# Antibody swaps against a ParE-like toxin

The target is a type II bacterial toxin-antitoxin system ParE-like toxin domain-containing protein.

Target sequence: MKIYQSRIFENKIKKFLKQEKGILDKEIKRIIENPFVGEEKKGDLRGVYIHKFKIKTIQYLLSYRMINNGLELIMIGPHENYYRDLKSYLKRR

Starting antibody Fv, numbered sequentially along each chain: VH: EVQLVESGGGLVQPGGSLRLSCAASGFDFDDYSMNWVRQAPGKGLEWVGQINSDLLSGTTHYAESVKGRFTISRDDSKNSLYLQMNSLKTEDTAVYYCARDPARRDEDEMYWGQGTTVTVSS VL: DIVMTQTPLSLSVTPGQPASISCKSSQSGKPQPNKGNINWVLQKPGQSPQRLIYEASKRDSGVPDRFSGSGSGTDFTLKISRVEAEDVGVYYCMQDMFFYTFGQGTKLEIK

Predicted starting complex, target first:
């Protein structure tokens, strides 16, 4: 499966500590094994899936979409303002 | 500019070992999955293996023809990709290319090095 | 395993004339590559391979618009509307769904 990632996703994960990155890698592997593990969003975000997981006490949201039999990792971050920022990012593309 | 430079090729006897290097420059090497692709004399391209970027903890995958004999590794601090080839066979004779997998859809290009030649002959 | 089959394996073209290369994926298990996983790669004489087309029909940066890709299902085509001398080389189709699988190559020569 071909994996793409957005530049904002790349820049965000570079700030992760080693332990946090280990958790992220496991959750990405879960998405690769079953892309429907996330919840498909409706409306403006139709076709975008959200996978939720925790790192320590913080819940993170990872948005992705399936593209021609591959995955594009779009945005990762905590819940506050997440959907506003995701919608804004996708609109500018 | 993006550059990939392979080195370490040479003449080796069957059963021998050889280590290839691929030096990367002009991009953030740790963001990219990397491939080894080979081309036997007068033949087409054949995929050898892949190592994922740091995102997927650098997991490796191999063509069945080389599995157990070849090992791909990377050193992100040196912007370098490696191919350790053991138990070499005459059929491993080829030009070996390293290739950068695109990481960002519609933004990245696929780049190839110039290749390094491995000859396995008694 | 995925097999990529190219036709023809050799093509000799008068400059200025069109050329067409076919690539068919044949199954042996799942998943099968689709147009999003189909690439065309050119290796000019004495040079390294370079990707021309990705996702079946998208041109990489700097690729002339005389190159076009199309197809769906298991059947894909690279077309060159007017062949030029610089187009000589070996053209490979390649799937990238599960790692890489290359076709046998099509050698393009000028008559």
């Amino acid at each position: 499966m071909k994996i793409y990632q957005s530049r904002i996703f790349e820049n965000k994960i570079k700030k992760f500590l080693k332990q946090e990155k280990g958790i992220l890698d496991k959750e990405i592997k879960r998405i690769i094994e079953n892309p429907f593990v996330g919840e498909e969003k409706k409306g403006d975000l139709r076709g975008v899936y959200i996978h939720k997981f925790k790192i320590k006490t913080i819940q993170y949201l990872l948005s992705y979409r399936m593209i021609n039999n591959g995955l594009e990792l779009i945005m990762i971050g905590p819940h506050e303002n997440y959907y506003r920022d995701l919608k804004s990012y996708l609109k500018r593309r | 500019e993006v550059q990939l430079v392979e080195s370490g090729g040479g003449l080796v006897q069957p059963g021998g070992s050889l280590r290839l290097s691929c030096a990367a420059s002009g991009f953030d090497f740790d963001d990219y999955s990397m491939n080894w692709v080979r081309q036997a004399p007068g033949k087409g391209l054949e995929w050898v293996g892949q190592i994922n970027s740091d995102l997927l903890s650098g997991t490796t995958h191999y063509a069945e023809s080389v599995k157990g004999r070849f090992t791909i590794s990377r050193d992100d601090s040196k912007n370098s990709l490696y191919l350790q080839m053991n138990s070499l066979k005459t059929e491993d004779t080829a030009v070996y290319y390293c290739a950068r997998d695109p990481a960002r859809r519609d933004e990245d290009e696929m780049y190839w090095g110039q290749g390094t030649t491995v000859t396995v002959s008694s | 395993d995925i097999v990529m089959t190219q036709t023809p394996l050799s093509l000799s073209v008068t400059p200025g004339q069109p050329a067409s290369i076919s690539c068919k994926s044949s199954q042996s298990g799942k998943p099968q590559p689709n147009k999003g996983n189909i690439n065309w790669v050119l290796q000019k004489p004495g040079q390294s391979p370079q990707r021309l087309i990705y996702e079946a029909s998208k041109r990489d940066s700097g690729v002339p618009d005389r190159f076009s890709g199309s197809g769906s299902g298991t059947d894909f085509t690279l077309k060159i509307s007017r062949v030029e001398a610089e187009d000589v080389g070996v053209y490979y189709c390649m799937q990238d769904m599960f790692f890489y699988t290359f076709g046998q190559g099509t050698k393009l020569e000028i008559k």

Every structure and every effect on binding described here comes from computation rather than experiment.

## Heavy R104Y

Heavy Arg104, in CDR-H3, forms a salt bridge with the target's Glu10 and lies against its Arg7 despite their shared charge. With tyrosine here, the predicted effect is strongly negative. No reliable pose emerges, but losing the charge pairing with Glu10 plausibly outweighs any relief from repulsion.

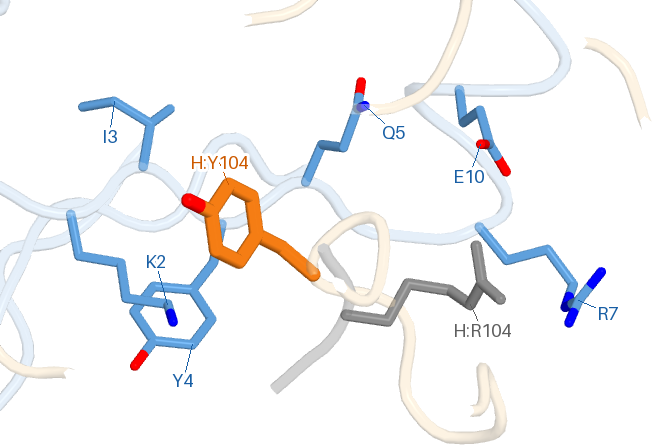
Heavy R104Y near target Arg7 and Glu10, with the old side chain gray, the new one orange and target residues blue. Dashes in these pictures mark polar contacts in a single prediction; the discussion ignores those that don't recur across predictions.

## Heavy R104S

This variant trades the same arginine, beside target Arg7 and Glu10, for a small polar serine. It underperforms badly in silico, and its placement is uncertain. Since neither a large nor a small neutral residue substitutes, arginine's charge and reach probably both matter.

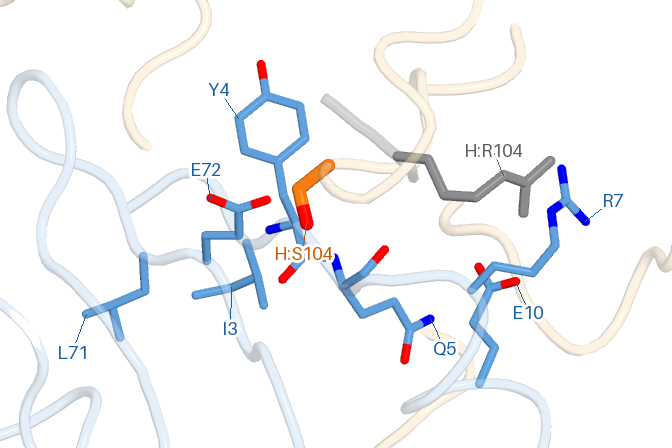
Heavy R104S laid onto the earlier pose, near target Arg7 and Glu10.

## Heavy S53K and R105I

Heavy Ser53, in CDR-H2, has no consistent contact with the target, while heavy Arg105, in CDR-H3, rests against target Tyr4 and Ile67. With lysine and isoleucine in their places, the modelled interface improves greatly, and this variant becomes the running best.

Lys53 hydrogen-bonds to target Gln5 and the backbone of Ile3, both in a strand. Ile105 keeps the arginine's partners and adds target Glu72. Nearby, heavy Leu56 settles against target Ile3, while heavy Ser57 loses its hydrogen bond to target Asp25. Lysine likely supplies reach and isoleucine a compact nonpolar fit, though their contributions cannot be separated here.

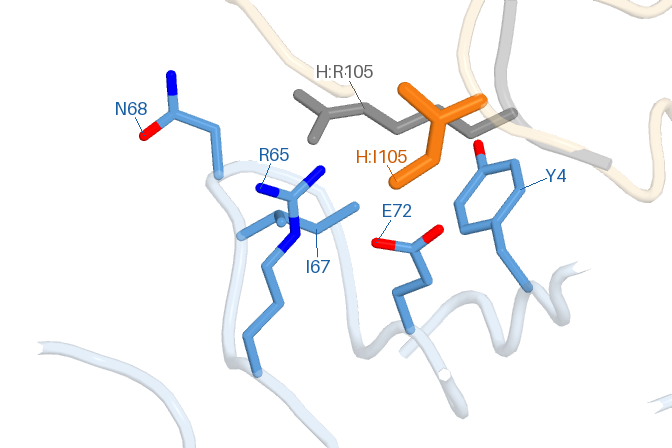
Heavy R105I among target Tyr4, Ile67 and Glu72.

## Heavy D54G and L56I

In CDR-H2, heavy Asp54 forms a salt bridge with target Lys21, and heavy Leu56 touches target Ile3. Swapping them for glycine and isoleucine makes the modelled interface deteriorate sharply.

Gly54 finds no lasting partner, Ile56 shifts to target Ile28, and heavy Leu55 loses target Ile28 and Leu73, although heavy Arg104 gains packing against target Glu10. The missing charge, the rearranged hydrophobic cluster or both could be responsible.

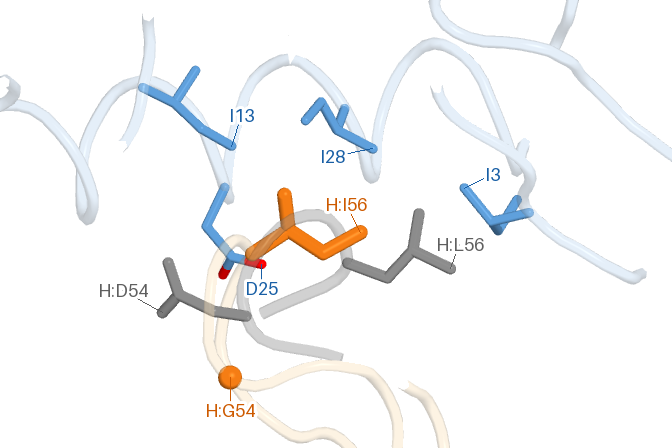
Heavy L56I and D54G near target Ile3 and Ile28, with the old binder laid onto the new pose.

## Heavy K53L

Leucine replaces heavy Lys53, which hydrogen-bonds to target Ile3 and Gln5. The variant falls far below the running best in silico and yields no dependable pose. Leucine's side chain cannot donate hydrogen bonds, which may be why.

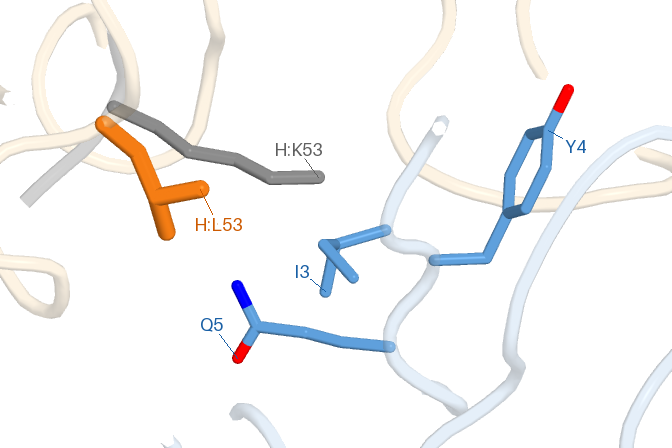
Heavy K53L beside target Ile3, Tyr4 and Gln5.

## Heavy K53T and E107D

Heavy Lys53, the partner of target Ile3 and Gln5, becomes threonine, while heavy Glu107, salt-bridged to target Arg7 from CDR-H3, becomes aspartate. The predicted effect is large and negative, with the new contacts unresolved. Both replacements are polar but shorter, so either might fail to reach its partner.

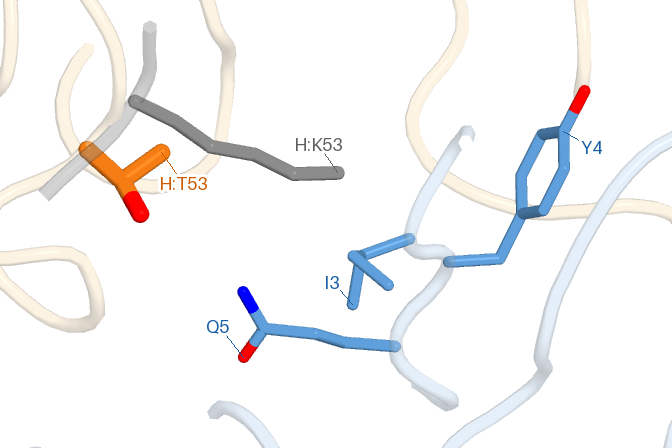
Heavy K53T with target Ile3, Tyr4 and Gln5.

## Heavy D54N

Heavy Asp54, paired with target Lys21, gives way to asparagine, similar in shape but neutral. This variant underperforms in silico. Asn54 only grazes Lys21, suggesting that the negative charge is what holds this contact together.

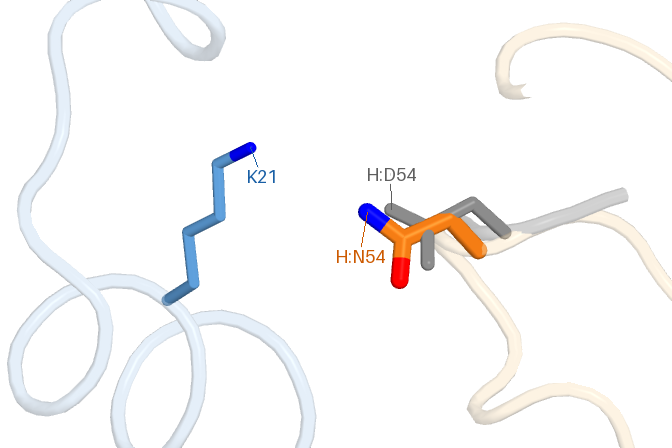
Heavy D54N beside target Lys21.

## Heavy I105P

Proline takes the place of heavy Ile105, which nestles against target Tyr4, Ile67 and Glu72. The modelled interface deteriorates severely, leaving no trustworthy pose. Proline restricts the backbone and lacks isoleucine's branched surface, so it may disturb both loop shape and packing.

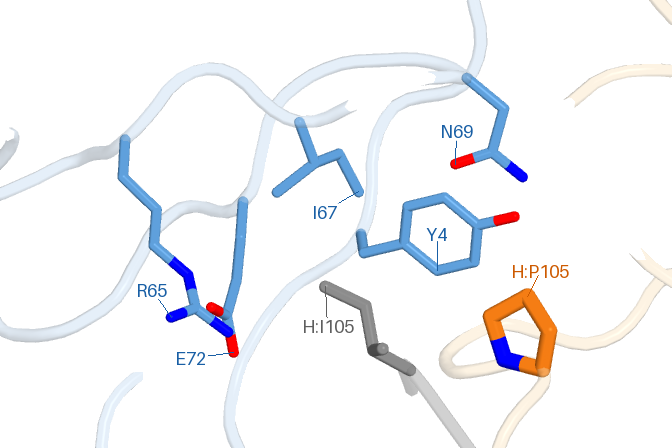
Heavy I105P laid onto the earlier pose, near target Tyr4, Ile67 and Glu72.

## Heavy K53F

This swap puts an aromatic ring where heavy Lys53 hydrogen-bonds to target Ile3 and Gln5. It underperforms by a wide margin in silico.

Phe53 touches both residues but bonds to neither. Heavy Leu55 moves from target Gln5 and Leu73 to Ile13 and Leu24, and heavy Leu56 loses target Ile3. Filling the space apparently cannot replace lysine's polar tip.

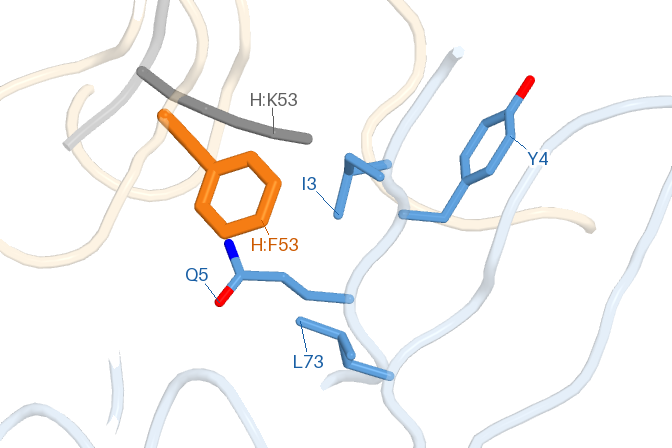
Heavy K53F near target Ile3, Gln5 and Leu73.

## Heavy E107Q and light D96W

Glutamine replaces heavy Glu107, the salt-bridge partner of target Arg7, and tryptophan replaces light Asp96, which leans on target Lys2 from CDR-L3. Together their predicted effect is negative.

Gln107 has no stable contact, while Trp96 still touches Lys2. Light Met97 loses its backbone hydrogen bond with target Met1, though heavy Ser57 regains target Asp25. Removing acids beside two basic target residues is a plausible cost, but neither swap is tested alone.

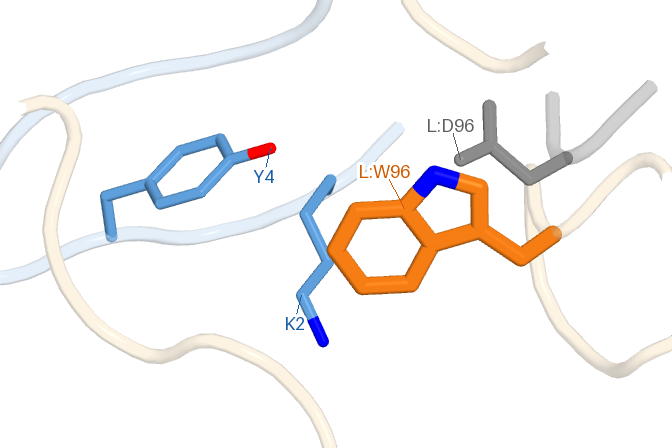
Light D96W beside target Lys2 and Tyr4.

## Heavy A103M

Heavy Ala103, in CDR-H3, shares a backbone-to-backbone hydrogen bond with target Gln5. Lengthening it to methionine makes the modelled interface deteriorate steeply.

That bond survives, but heavy Asp31 loses its hydrogen bond to target Gln5, and heavy Lys53 its bond to target Ile3. Heavy Leu55 slides from target Gln5 to Ile13 and Leu24, while heavy Ser57 picks up target Asp25. The extra bulk seems to nudge neighboring loops off the strand.

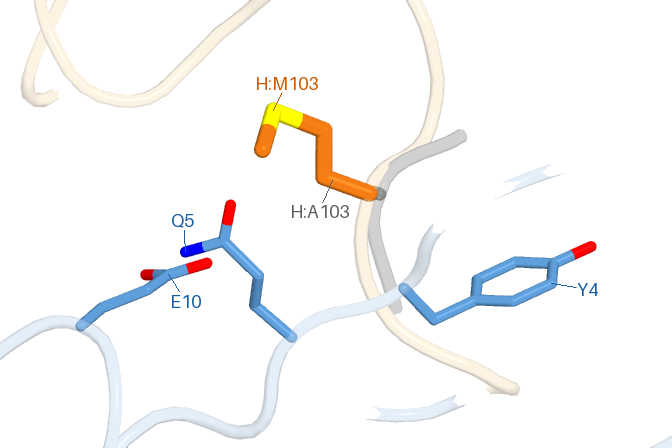
Heavy A103M near target Tyr4, Gln5 and Glu10.

## Light G36Y

Light Gly36, in CDR-L1, makes no persistent contact with the target. With tyrosine there, the variant outperforms the running best in silico and takes its place, carrying heavy S53K and R105I along.

Tyr36 lies against Asn68 and Asn69 in a target loop and makes a backbone hydrogen bond to Asn69. Heavy Asp54 also gains a backbone hydrogen bond to target Lys21, and heavy Leu55 reaches target Ile13. The ring probably helps by extending the interface to a surface glycine cannot reach.

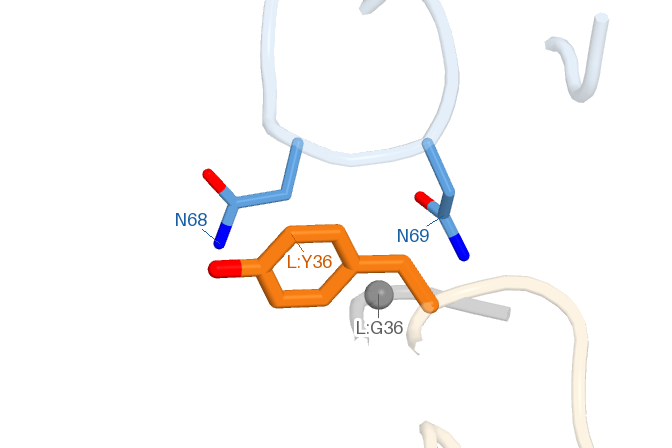
Light G36Y beside target Asn68 and Asn69.

## Heavy D30W and S57R

In the running best, heavy Asp30 of CDR-H1 forms a salt bridge with target Lys14, and heavy Ser57 of CDR-H2 hydrogen-bonds to target Asp25. Changing them to tryptophan and arginine has a negative predicted effect.

Trp30 rests on target Ile13 and Lys14, and Arg57 forms a salt bridge with Asp25. However, the contacts just gained by heavy Asp54 and Leu55 disappear, as does the bond between light Met97 and target Met1. These losses, with Asp30's salt bridge, may outweigh the local gains.

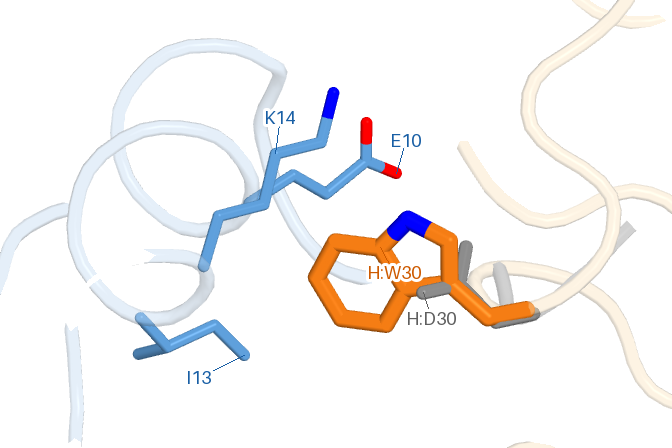
Heavy D30W near target Glu10, Ile13 and Lys14.

## Light Y36K

Lysine replaces light Tyr36, which engages target Asn68 and Asn69. The modelled interface deteriorates. Lys36 still touches Asn68 but loses Asn69, suggesting that a broad ring covers this loop better than a flexible chain.

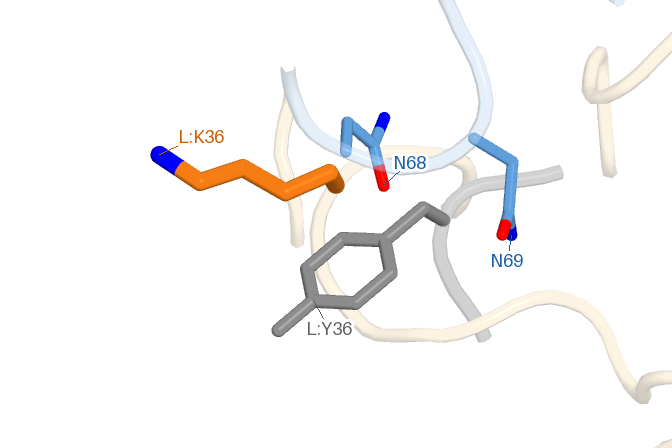
Light Y36K with target Asn68 and Asn69.

## Heavy D28F and K53D

Heavy Asp28, salt-bridged to target Lys14 from CDR-H1, becomes phenylalanine, and heavy Lys53, bonded to target Ile3 and Gln5, becomes aspartate. The pair underperforms heavily in silico.

The antibody adopts a different pose, with Phe28 lacking a steady partner and Asp53 forming a salt bridge with target Lys2. That new pairing apparently cannot make up for the contacts given up at both positions.

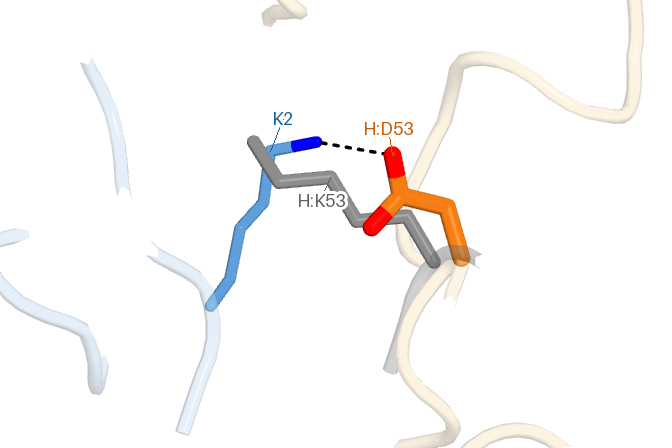
Heavy K53D beside target Lys2, with the old binder laid onto the new pose.

## Heavy I105P alongside light Tyr36

Proline again replaces heavy Ile105 against target Tyr4, Ile67 and Glu72, now with light Tyr36 present. The predicted effect remains strongly negative, and no convincing pose results. The added light-chain contacts seem unable to offset the change in CDR-H3.

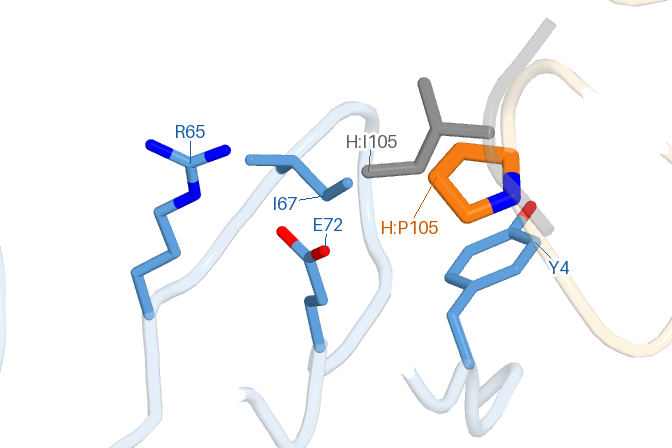
Heavy I105P near target Tyr4, Arg65, Ile67 and Glu72.

## Heavy A103H

Histidine replaces heavy Ala103, whose backbone pairs with that of target Gln5. The modelled interface deteriorates greatly. The pose is too uncertain to explain why, but together with methionine, the result suggests there is little room here.

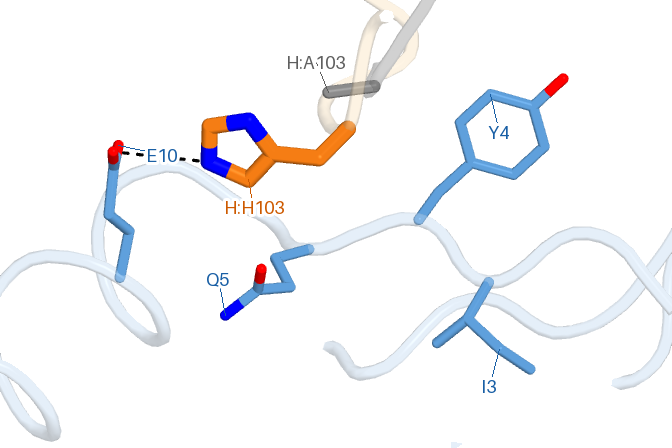
Heavy A103H near target Tyr4, Gln5 and Glu10.

## Heavy S53K, heavy R105I and light G36Y together

The best design overall carries these three swaps. It far outperforms the start in silico, and its interface is predicted with moderate confidence.

Final sequence: VH: EVQLVESGGGLVQPGGSLRLSCAASGFDFDDYSMNWVRQAPGKGLEWVGQINKDLLSGTTHYAESVKGRFTISRDDSKNSLYLQMNSLKTEDTAVYYCARDPARIDEDEMYWGQGTTVTVSS VL: DIVMTQTPLSLSVTPGQPASISCKSSQSGKPQPNKYNINWVLQKPGQSPQRLIYEASKRDSGVPDRFSGSGSGTDFTLKISRVEAEDVGVYYCMQDMFFYTFGQGTKLEIK

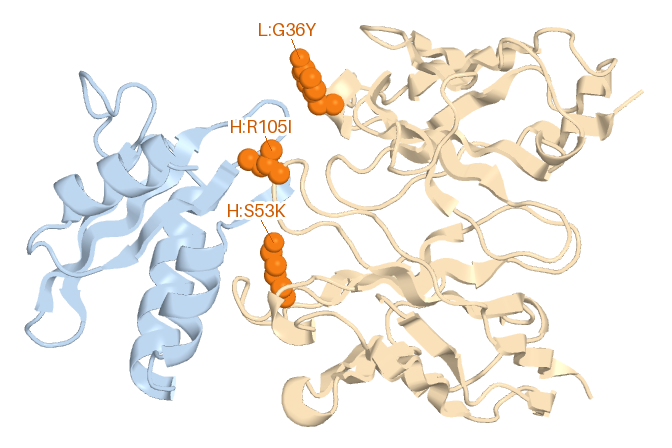
The whole final complex, with the target pale blue, the binder pale orange and side chains that differ from the start as orange spheres.

## What this target wants from a binder

The predictions favor a close, polar fit along the target strand from Ile3 to Gln5, with a long, positive hydrogen-bond donor at heavy 53 and a small residue at heavy 103. Nonpolar packing surrounds it: heavy Leu55 against target Phe9, Ile13, Ile28 and Leu73, heavy Leu56 against target Ile3, and heavy Ile105 against target Tyr4 and Ile67. Tyrosine at light 36 extends the fit to target Asn68 and Asn69.

They also favor matched charges, most clearly heavy Arg104 with target Glu10 and heavy Asp54 with target Lys21. The acids at heavy 28 and 30, heavy 107 and light 96 face target Lys14, Arg7 and Lys2 respectively, and look worth keeping, though they are only changed in paired swaps.

The models argue against neutralizing those charges, adding bulk at heavy 103, placing proline at heavy 105, or putting a short or hydrophobic side chain at heavy 53.